Designing a minibinder against TraR

The target is the conjugal transfer protein TraR from Chromatiales.

Target sequence: MTILHPHPNLQKLELEHRQLEQHILWSLQHSSNTDDGKLYHLLLQIPPQLWPESLSRYCPSFVATARHRLEKVQAAISQIKLGIYGVCADCEAQIEAERLACDPATQRCKVCAAKAQDIPPELPF

Starting binder sequence: VSSRLEEILEELQKILKELIEILIENYMNGDDDGIEEIIKYIKEAFEFYEDFKNRLRRKEARKRRRRRN

Modelled complex:
């Protein structure tokens, strides 16, 4: 028997998801570029889960960081709902609890994250 | 069997990406004809994709629990 209860990070991730939605919409709405305004109106009509893909072809540089963050947040929310949260994307080992506490959307364990950056910054013990 | 279901999931994802690409291209180029219908198709395809993915992932999670028990 498995007792199901929401992971405590789910509320944090859902809040950030909402904040990212608002940030993307605000940025597009207040752009002077008419194509960004068109994109703003389109995104209002489709589910936010599809926004990262919708932004892949026509991604203004000022929302690119938010787009990548939204992908990670959405992946983490999906992983929680499917019962696989905290598994490293590269090696499938358990992601360190302190990394998940620091960033709930973390997708890689310490070792795999270091490999992706070539030389990781020194961390306190 | 489960590798064939993963292939089907990948094909559904590709179809959804293609629908989104068509929507973005037509809308951004000012072609409003049929936009509401394309959006409707994308929503329906996304719901189907999500349901299929969730069912497949739940089956995998149940297999892992059975092996440990």
């Amino acid at each position: 028997m498995t007792i199901l209860h929401p992971h405590p990070n789910l509320q944090k991730l859902e809040l950030e998801h909402r904040q990212l939605e608002q940030h993307i919409l605000w940025s597009l709405q207040h752009s002077s570029n008419t194509d960004d305004g068109k994109l703003y109106h389109l995104l209002l009509q489709i589910p936010p889960q599809l926004w990262p893909e919708s932004l892949s072809r026509y991604c203004p540089s000022f929302v690119a960081t938010a787009r990548h963050r939204l992908e990670k947040v959405q992946a983490a929310i999906s992983q929680i709902k499917l019962g696989i949260y905290g598994v490293c994307a590269d090696c499938e080992a358990q992601i360190e609890a302190e990394r998940l506490a620091c960033d709930p959307a973390t997708q890689r364990c310490k070792v795999c994250a270091a490999k992706a950056q070539d030389i990781p910054p020194e961390l306190p013990f | 069997v489960s590798s064939r279901l993963e292939e089907i999931l990948e094909e559904l994802q590709k179809i959804l990406k293609e629908l989104i690409e068509i929507l973005i291209e037509n809308y951004m180029n000012g072609d409003d004809d049929g936009i509401e219908e394309i959006i409707k198709y994308i929503k329906e395809a996304f719901e189907f994709y999500e349901d299929f993915k969730n069912r497949l992932r739940r089956k995998e999670a149940r297999k892992r629990r059975r092996r440990r028990n």

Nothing here is measured; every structure and outcome is a computed prediction.

1. Would a design with K17H, I24H, I39H and A61Y bind better or worse than the starting binder, our initial reference? Result: Far worse; predicted binding drops sharply. In the reference, the binder's first helix sets K17 against target E53 and I24 against target L42 and S54. On its second helix, I39 meets target Q45 and I46, while A61 grazes target L82. Polar histidines may be poor substitutes for the isoleucines, but the design cannot be placed reliably, and no single edit can be blamed.

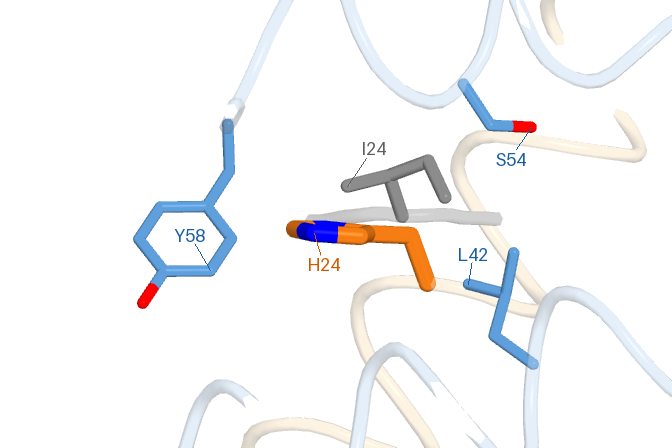
I24H beside target L42, S54 and Y58, with the old side chain gray, the new one orange and target residues blue. Dashes in these pictures mark polar contacts in a single prediction; the discussion ignores those that don't recur across predictions.

2. Is there any binding benefit from E25D and D32E? Result: No predicted benefit, and no harm. The shorter aspartate at binder position 25 keeps the salt bridge to target R57, and loop position 32 has no lasting target contact with either acid. Neither edit is kept.

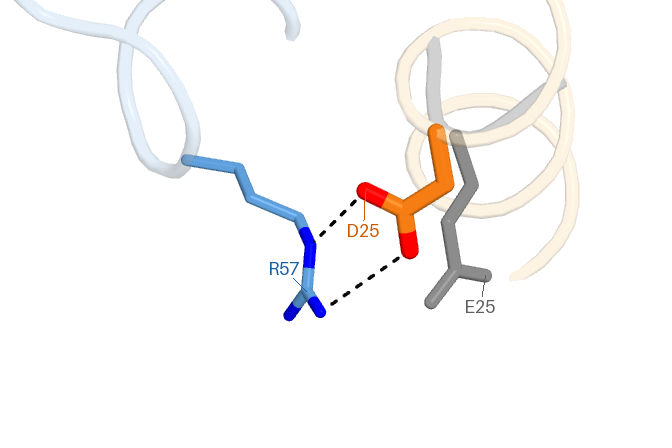
E25D beside target R57.

3. Would Y27R, K43I, F46L and N54E help or hurt the interaction? Result: They hurt badly in the prediction, leaving no dependable binding geometry. Binder Y27 normally lies against target K38 and L42, K43 against target P47, F46 against target P47, Q49 and L50, and N54 against target L82. Putting charges beside leucines and removing the F46 ring could both contribute. The reference stands.

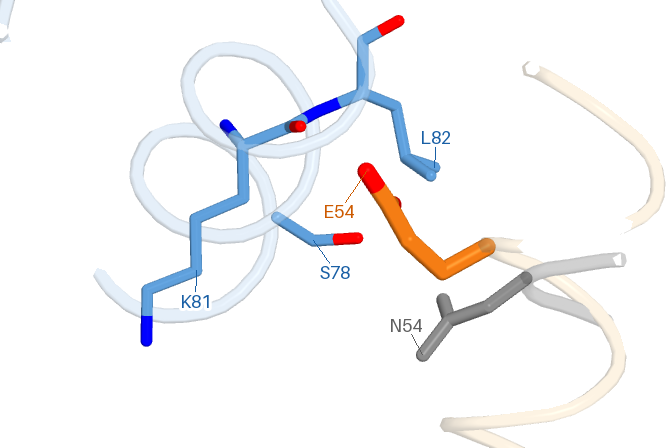
N54E, laid onto the reference pose, near target S78, K81 and L82.

4. What do I20Y, E21F, E25K and K53T do to the strength of the complex? Result: They are predicted to weaken it greatly, and are dropped. In the reference, binder I20 nestles among target L50, E53 and S54, E21 and E25 both pair with target R57, and K53 skims target S78. The new arrangement is uncertain, but tyrosine may crowd its site, and the target arginine would face a like charge in place of two acids.

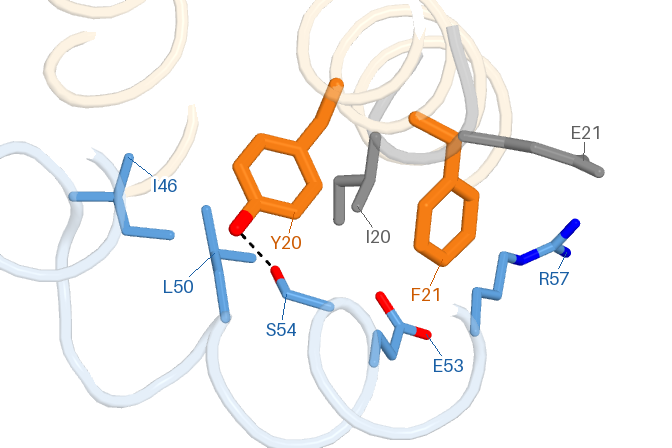
I20Y and E21F with target I46, L50, E53, S54 and R57.

5. Would a design carrying E25F, M28A, I39F and A61N bind better or worse? Result: Much worse, as modelled, so the reference stays. Binder M28 spans target D35, K38, L39 and Y58, a reach alanine lacks. E25F removes an acid facing target R57, I39F adds bulk by target Q45 and I46, and A61N alters a marginal contact. Without a trustworthy structure, these remain possible causes only.

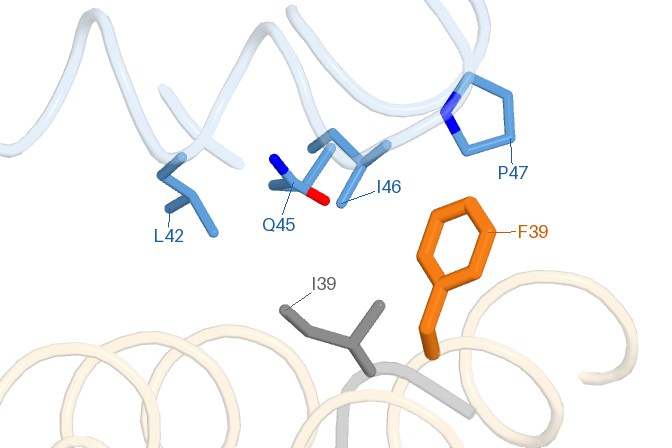
I39F near target L42, Q45, I46 and P47.

6. Does binding gain anything from L23H and F46Y? Result: Nothing; the pair is a large predicted liability and is discarded. Binder L23 rests on target L42, whereas histidine finds no stable contact. Binder Y46 keeps target Q49 and L50 but loses target P47. Elsewhere, binder Y27 loses its hydrogen bond to the target K38 backbone, while E21 gains one to target S56. Lost nonpolar packing plausibly outweighs that gain.

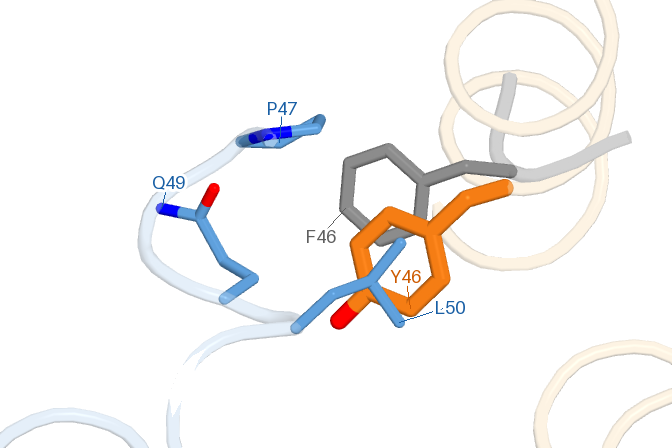
F46Y with target P47, Q49 and L50.

7. Do G30N and R64N help or hurt? Result: Neither, really, by prediction. In the binder's loop, N30 hydrogen-bonds to target K38, as does the backbone of binder Y27. Position 64 gives up a faint contact with target I84. Extra hydrogen bonds need not pay, perhaps because water serves these groups equally well. The reference is unchanged.

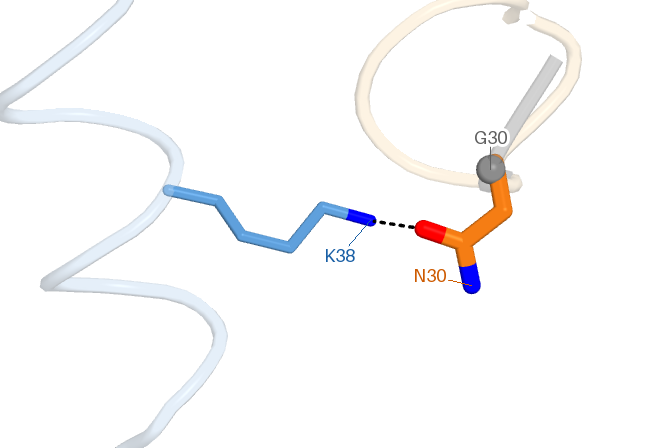
G30N beside target K38.

8. How do L16Y, I24R, I42M and K43D affect the strength of the complex? Result: They weaken the modelled complex severely and are not kept. Binder L16 and I42 sit just within reach of target L50, and K43 leans on target P47. I24R puts a positive charge into a site by target L42 and S54, near target R57. That may be costly, though no reliable structure emerges to confirm it.

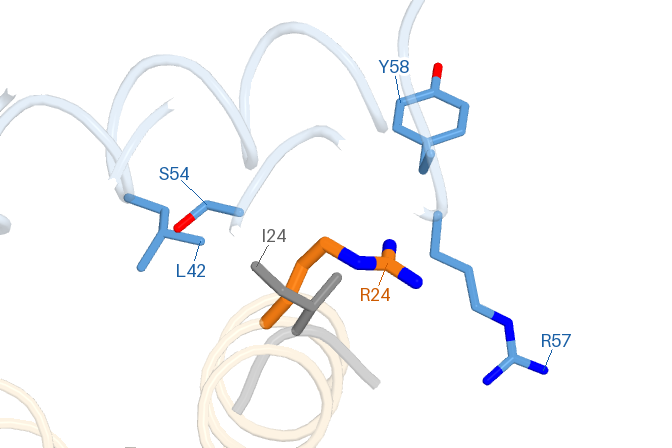
I24R among target L42, S54, R57 and Y58.

9. Suppose you are weighing a design with Y27A and A61M: does it bind better or worse? Result: Better; predicted binding improves, and this becomes the reference. Binder A27 still meets target L42 and hydrogen-bonds to target K38 through its own backbone, while M61 makes no lasting contact. Binder Q13 gains target F125 and I24 gains target R57, but the E25 salt bridge and the K43 contact with target P47 disappear. Removing the ring may let the helix settle differently, although neither edit is tested alone.

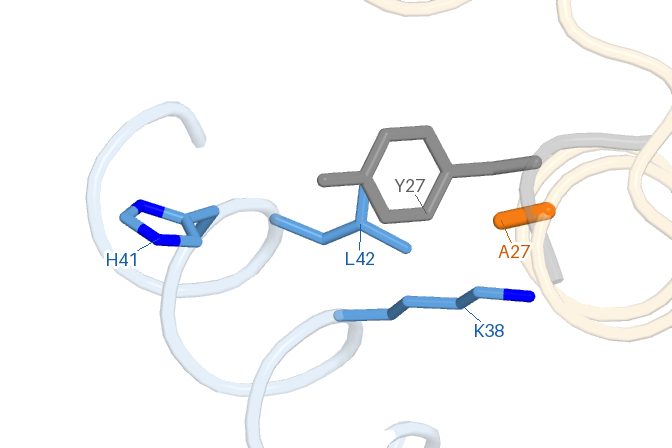
Y27A with target K38, H41 and L42.

10. Is there any benefit from L16K and I24M? Result: None; predicted binding falls steeply, and the reference holds. Binder L16 now lies against target F125, and I24 against target S54 and R57. The edited binder has no convincing placement. Lysine may suit the nonpolar contact poorly, or flexible methionine may fail to reproduce the branched shape of isoleucine.

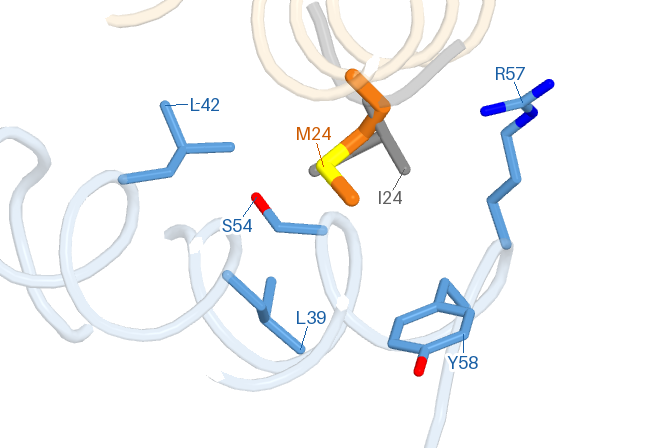
I24M among target L39, L42, S54, R57 and Y58.

11. Would L16F, E21S, A27D and G30A help or hurt the interaction? Result: They are predicted to hurt greatly, and are set aside. E21S removes the binder's salt bridge to target R57, and A27D brings a charge to nonpolar target L42. Both are plausible costs. L16F also enlarges the residue facing target F125, and G30A may strain the loop near target K38, but the resulting geometry is unresolved.

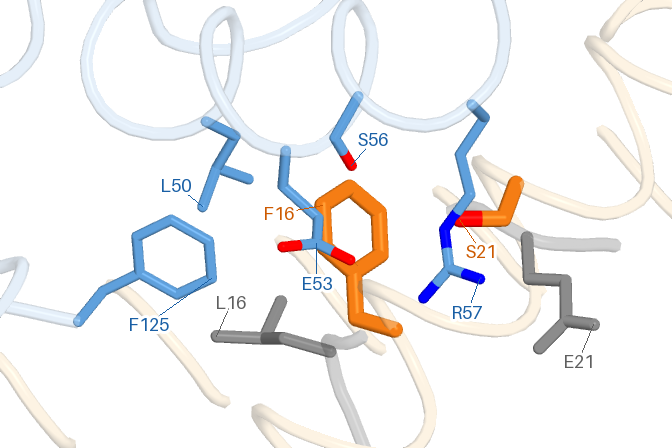
L16F and E21S, laid onto the reference pose, near target L50, E53, R57 and F125.

12. What do L16Q, I39L, F46Y and R57E do to the complex? Result: They weaken it markedly in the prediction and are dropped. Binder position 16 moves from target F125 to target L50, and position 57 nearly lets go of target L82. Binder L39 and Y46 keep their predecessors' partners. Although binder L23 gains target I46, Q13 loses target F125, I24 loses target R57, and Y49 loses a hydrogen bond to the target P124 backbone. These scattered losses may add up.

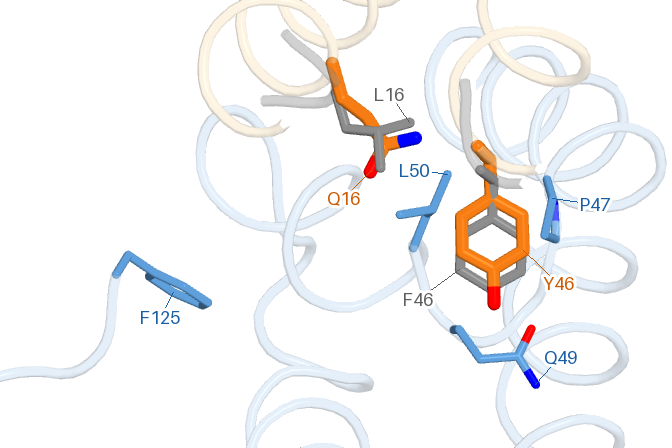
F46Y and L16Q with target P47, Q49, L50 and F125.

13. Does a design with L16A and L23Q bind better or worse than the reference? Result: Far worse by prediction, so neither edit survives. The binder's L16 covers target F125, and its L23 covers target L42. Shrinking one and making the other polar probably sacrifices hydrophobic contact, though the new complex is too uncertain to inspect.

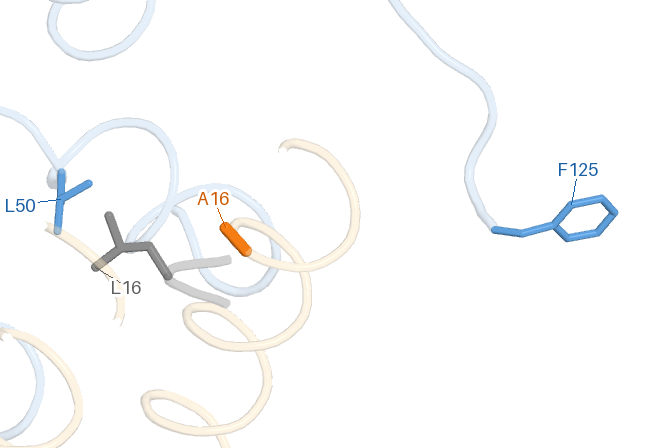
L16A near target L50 and F125.

14. Do M28L and R57A bring any binding benefit? Result: No benefit and no harm are predicted. Binder L28 retains target D35 and Y58 and makes a backbone hydrogen bond to target K38, though it no longer packs against target K38 or L39. Binder A57 still meets target L82, suggesting that this contact needs no long, charged side chain. The reference stays.

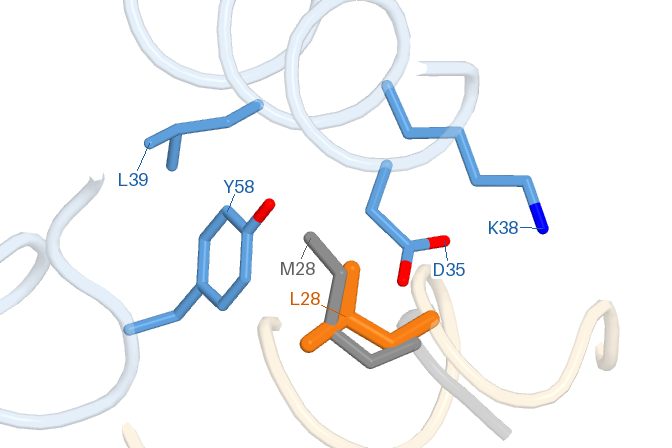
M28L with target D35, K38, L39 and Y58.

15. Would I20M and I39Y help or hurt? Result: They hurt predicted binding heavily and are not retained. Binder I20 fits against target L50, E53 and S54, and I39 against target Q45. Both replacements are longer and may overfill sites suited to compact side chains, but there is no dependable model of their contacts.

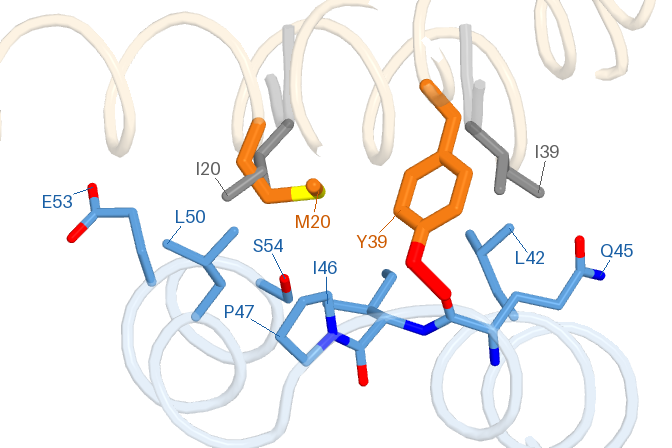
I20M and I39Y near target Q45, I46, L50, E53 and S54.

16. What do E21A, E25D, K53F and R57A do to the strength of the complex? Result: They strengthen it in the prediction, and all four pass into the reference. Where binder K53 only brushes the target, F53 packs against target S78, K81 and L82. Binder A57 makes only light contact there, while L56 gains target L82 and R64 gains target G83. Binder A21 still touches target R57, and D25 takes over the salt bridge. Contacts with target P124 and F125 are lost. The new aromatic packing is an attractive explanation, but no design isolates it.

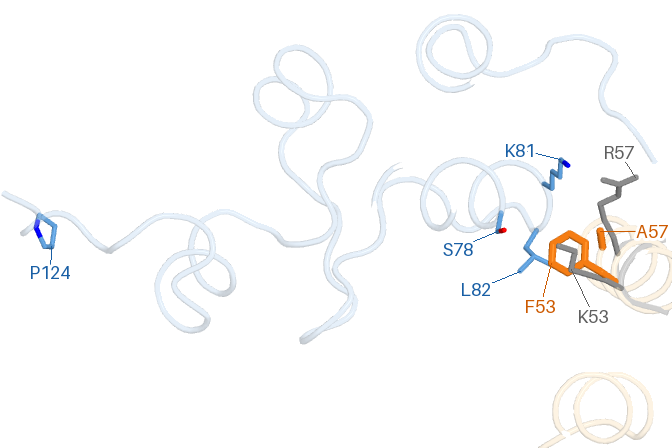
K53F and R57A with target S78, K81, L82 and P124.

17. Does a design with M28L and R64K hold the target more or less tightly than the reference? Result: Neither; predicted binding is about the same, and the edits are left out. Binder L28 loses target L39 but keeps target D35, K38 and Y58. Binder K64, like arginine, lies against target G83 and hydrogen-bonds to its backbone. Similar chemistry appears to do similar work.

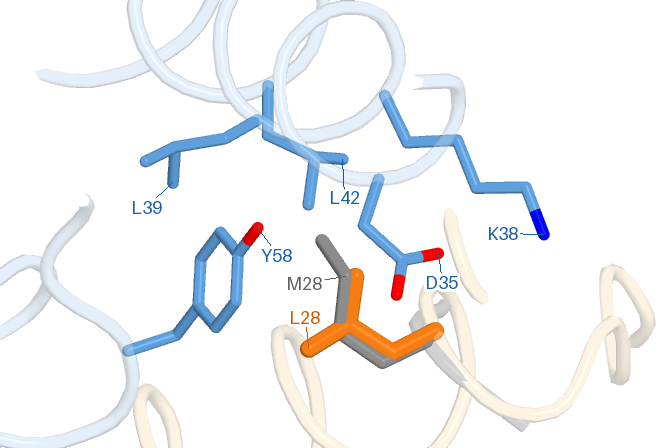
M28L among target D35, K38, L39, L42 and Y58.

18. Is there any benefit from I20V, I24R, D25M and R64N? Result: None; together they are a predicted liability. Binder V20 preserves the isoleucine's contacts. Binder R24 hydrogen-bonds to the backbone of target E53 and S54 but sits near the like charge of target R57, just as D25M removes the salt bridge. Binder N64 loses the hydrogen bond to target G83, and A21 and A27 lose their contacts too. Poorer charge pairing plausibly contributes, and the reference stands.

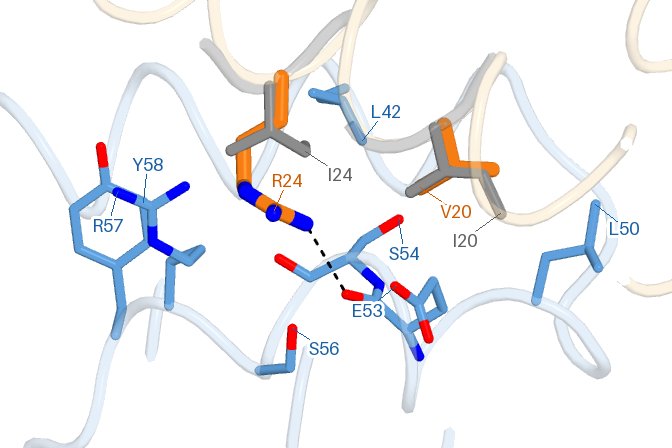
I24R and I20V with target L42, L50, E53, S54 and R57.

The best design overall is design 16, which carries E21A, E25D, Y27A, K53F, R57A and A61M and is predicted to bind better than the start.

Final binder sequence: VSSRLEEILEELQKILKELIAILIDNAMNGDDDGIEEIIKYIKEAFEFYEDFFNRLARKEMRKRRRRRN

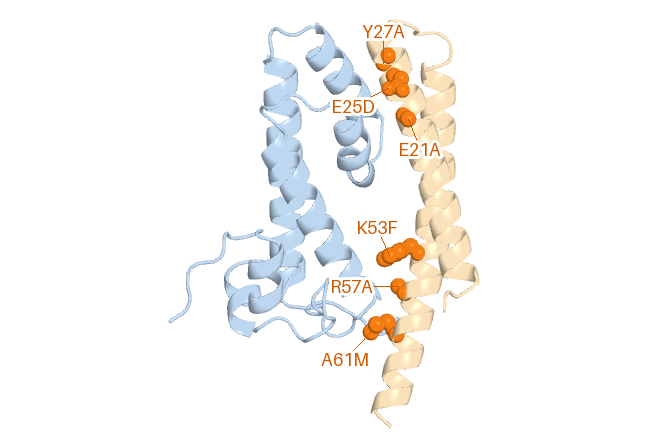
The final complex, with the target pale blue, the binder pale orange and side chains that differ from the start as orange spheres.

The predictions favor a largely nonpolar face on the binder's first helix: L16 and I20 at target L50, L23 at target L42, and I24 at target S54 and R57. Alanine suffices at binder position 27, and methionine or leucine serves at 28, by target D35 and Y58. Every reference keeps an acid, at binder position 21 or 25, paired with target R57.

On the second helix, they favor I39 at target Q45, F46 at target P47, Q49 and L50, and F53 with L56 around target L82, alongside a small residue at binder position 57. Either arginine or lysine at binder position 64 reaches the backbone of target G83.

The predictions disfavor designs with polar or charged replacements at binder positions 16, 23 and 24, longer side chains at 20, rings at 39, substitutes for F46, or positive charge near target R57. Because these edits always come in combination, each warning is an inference about its position.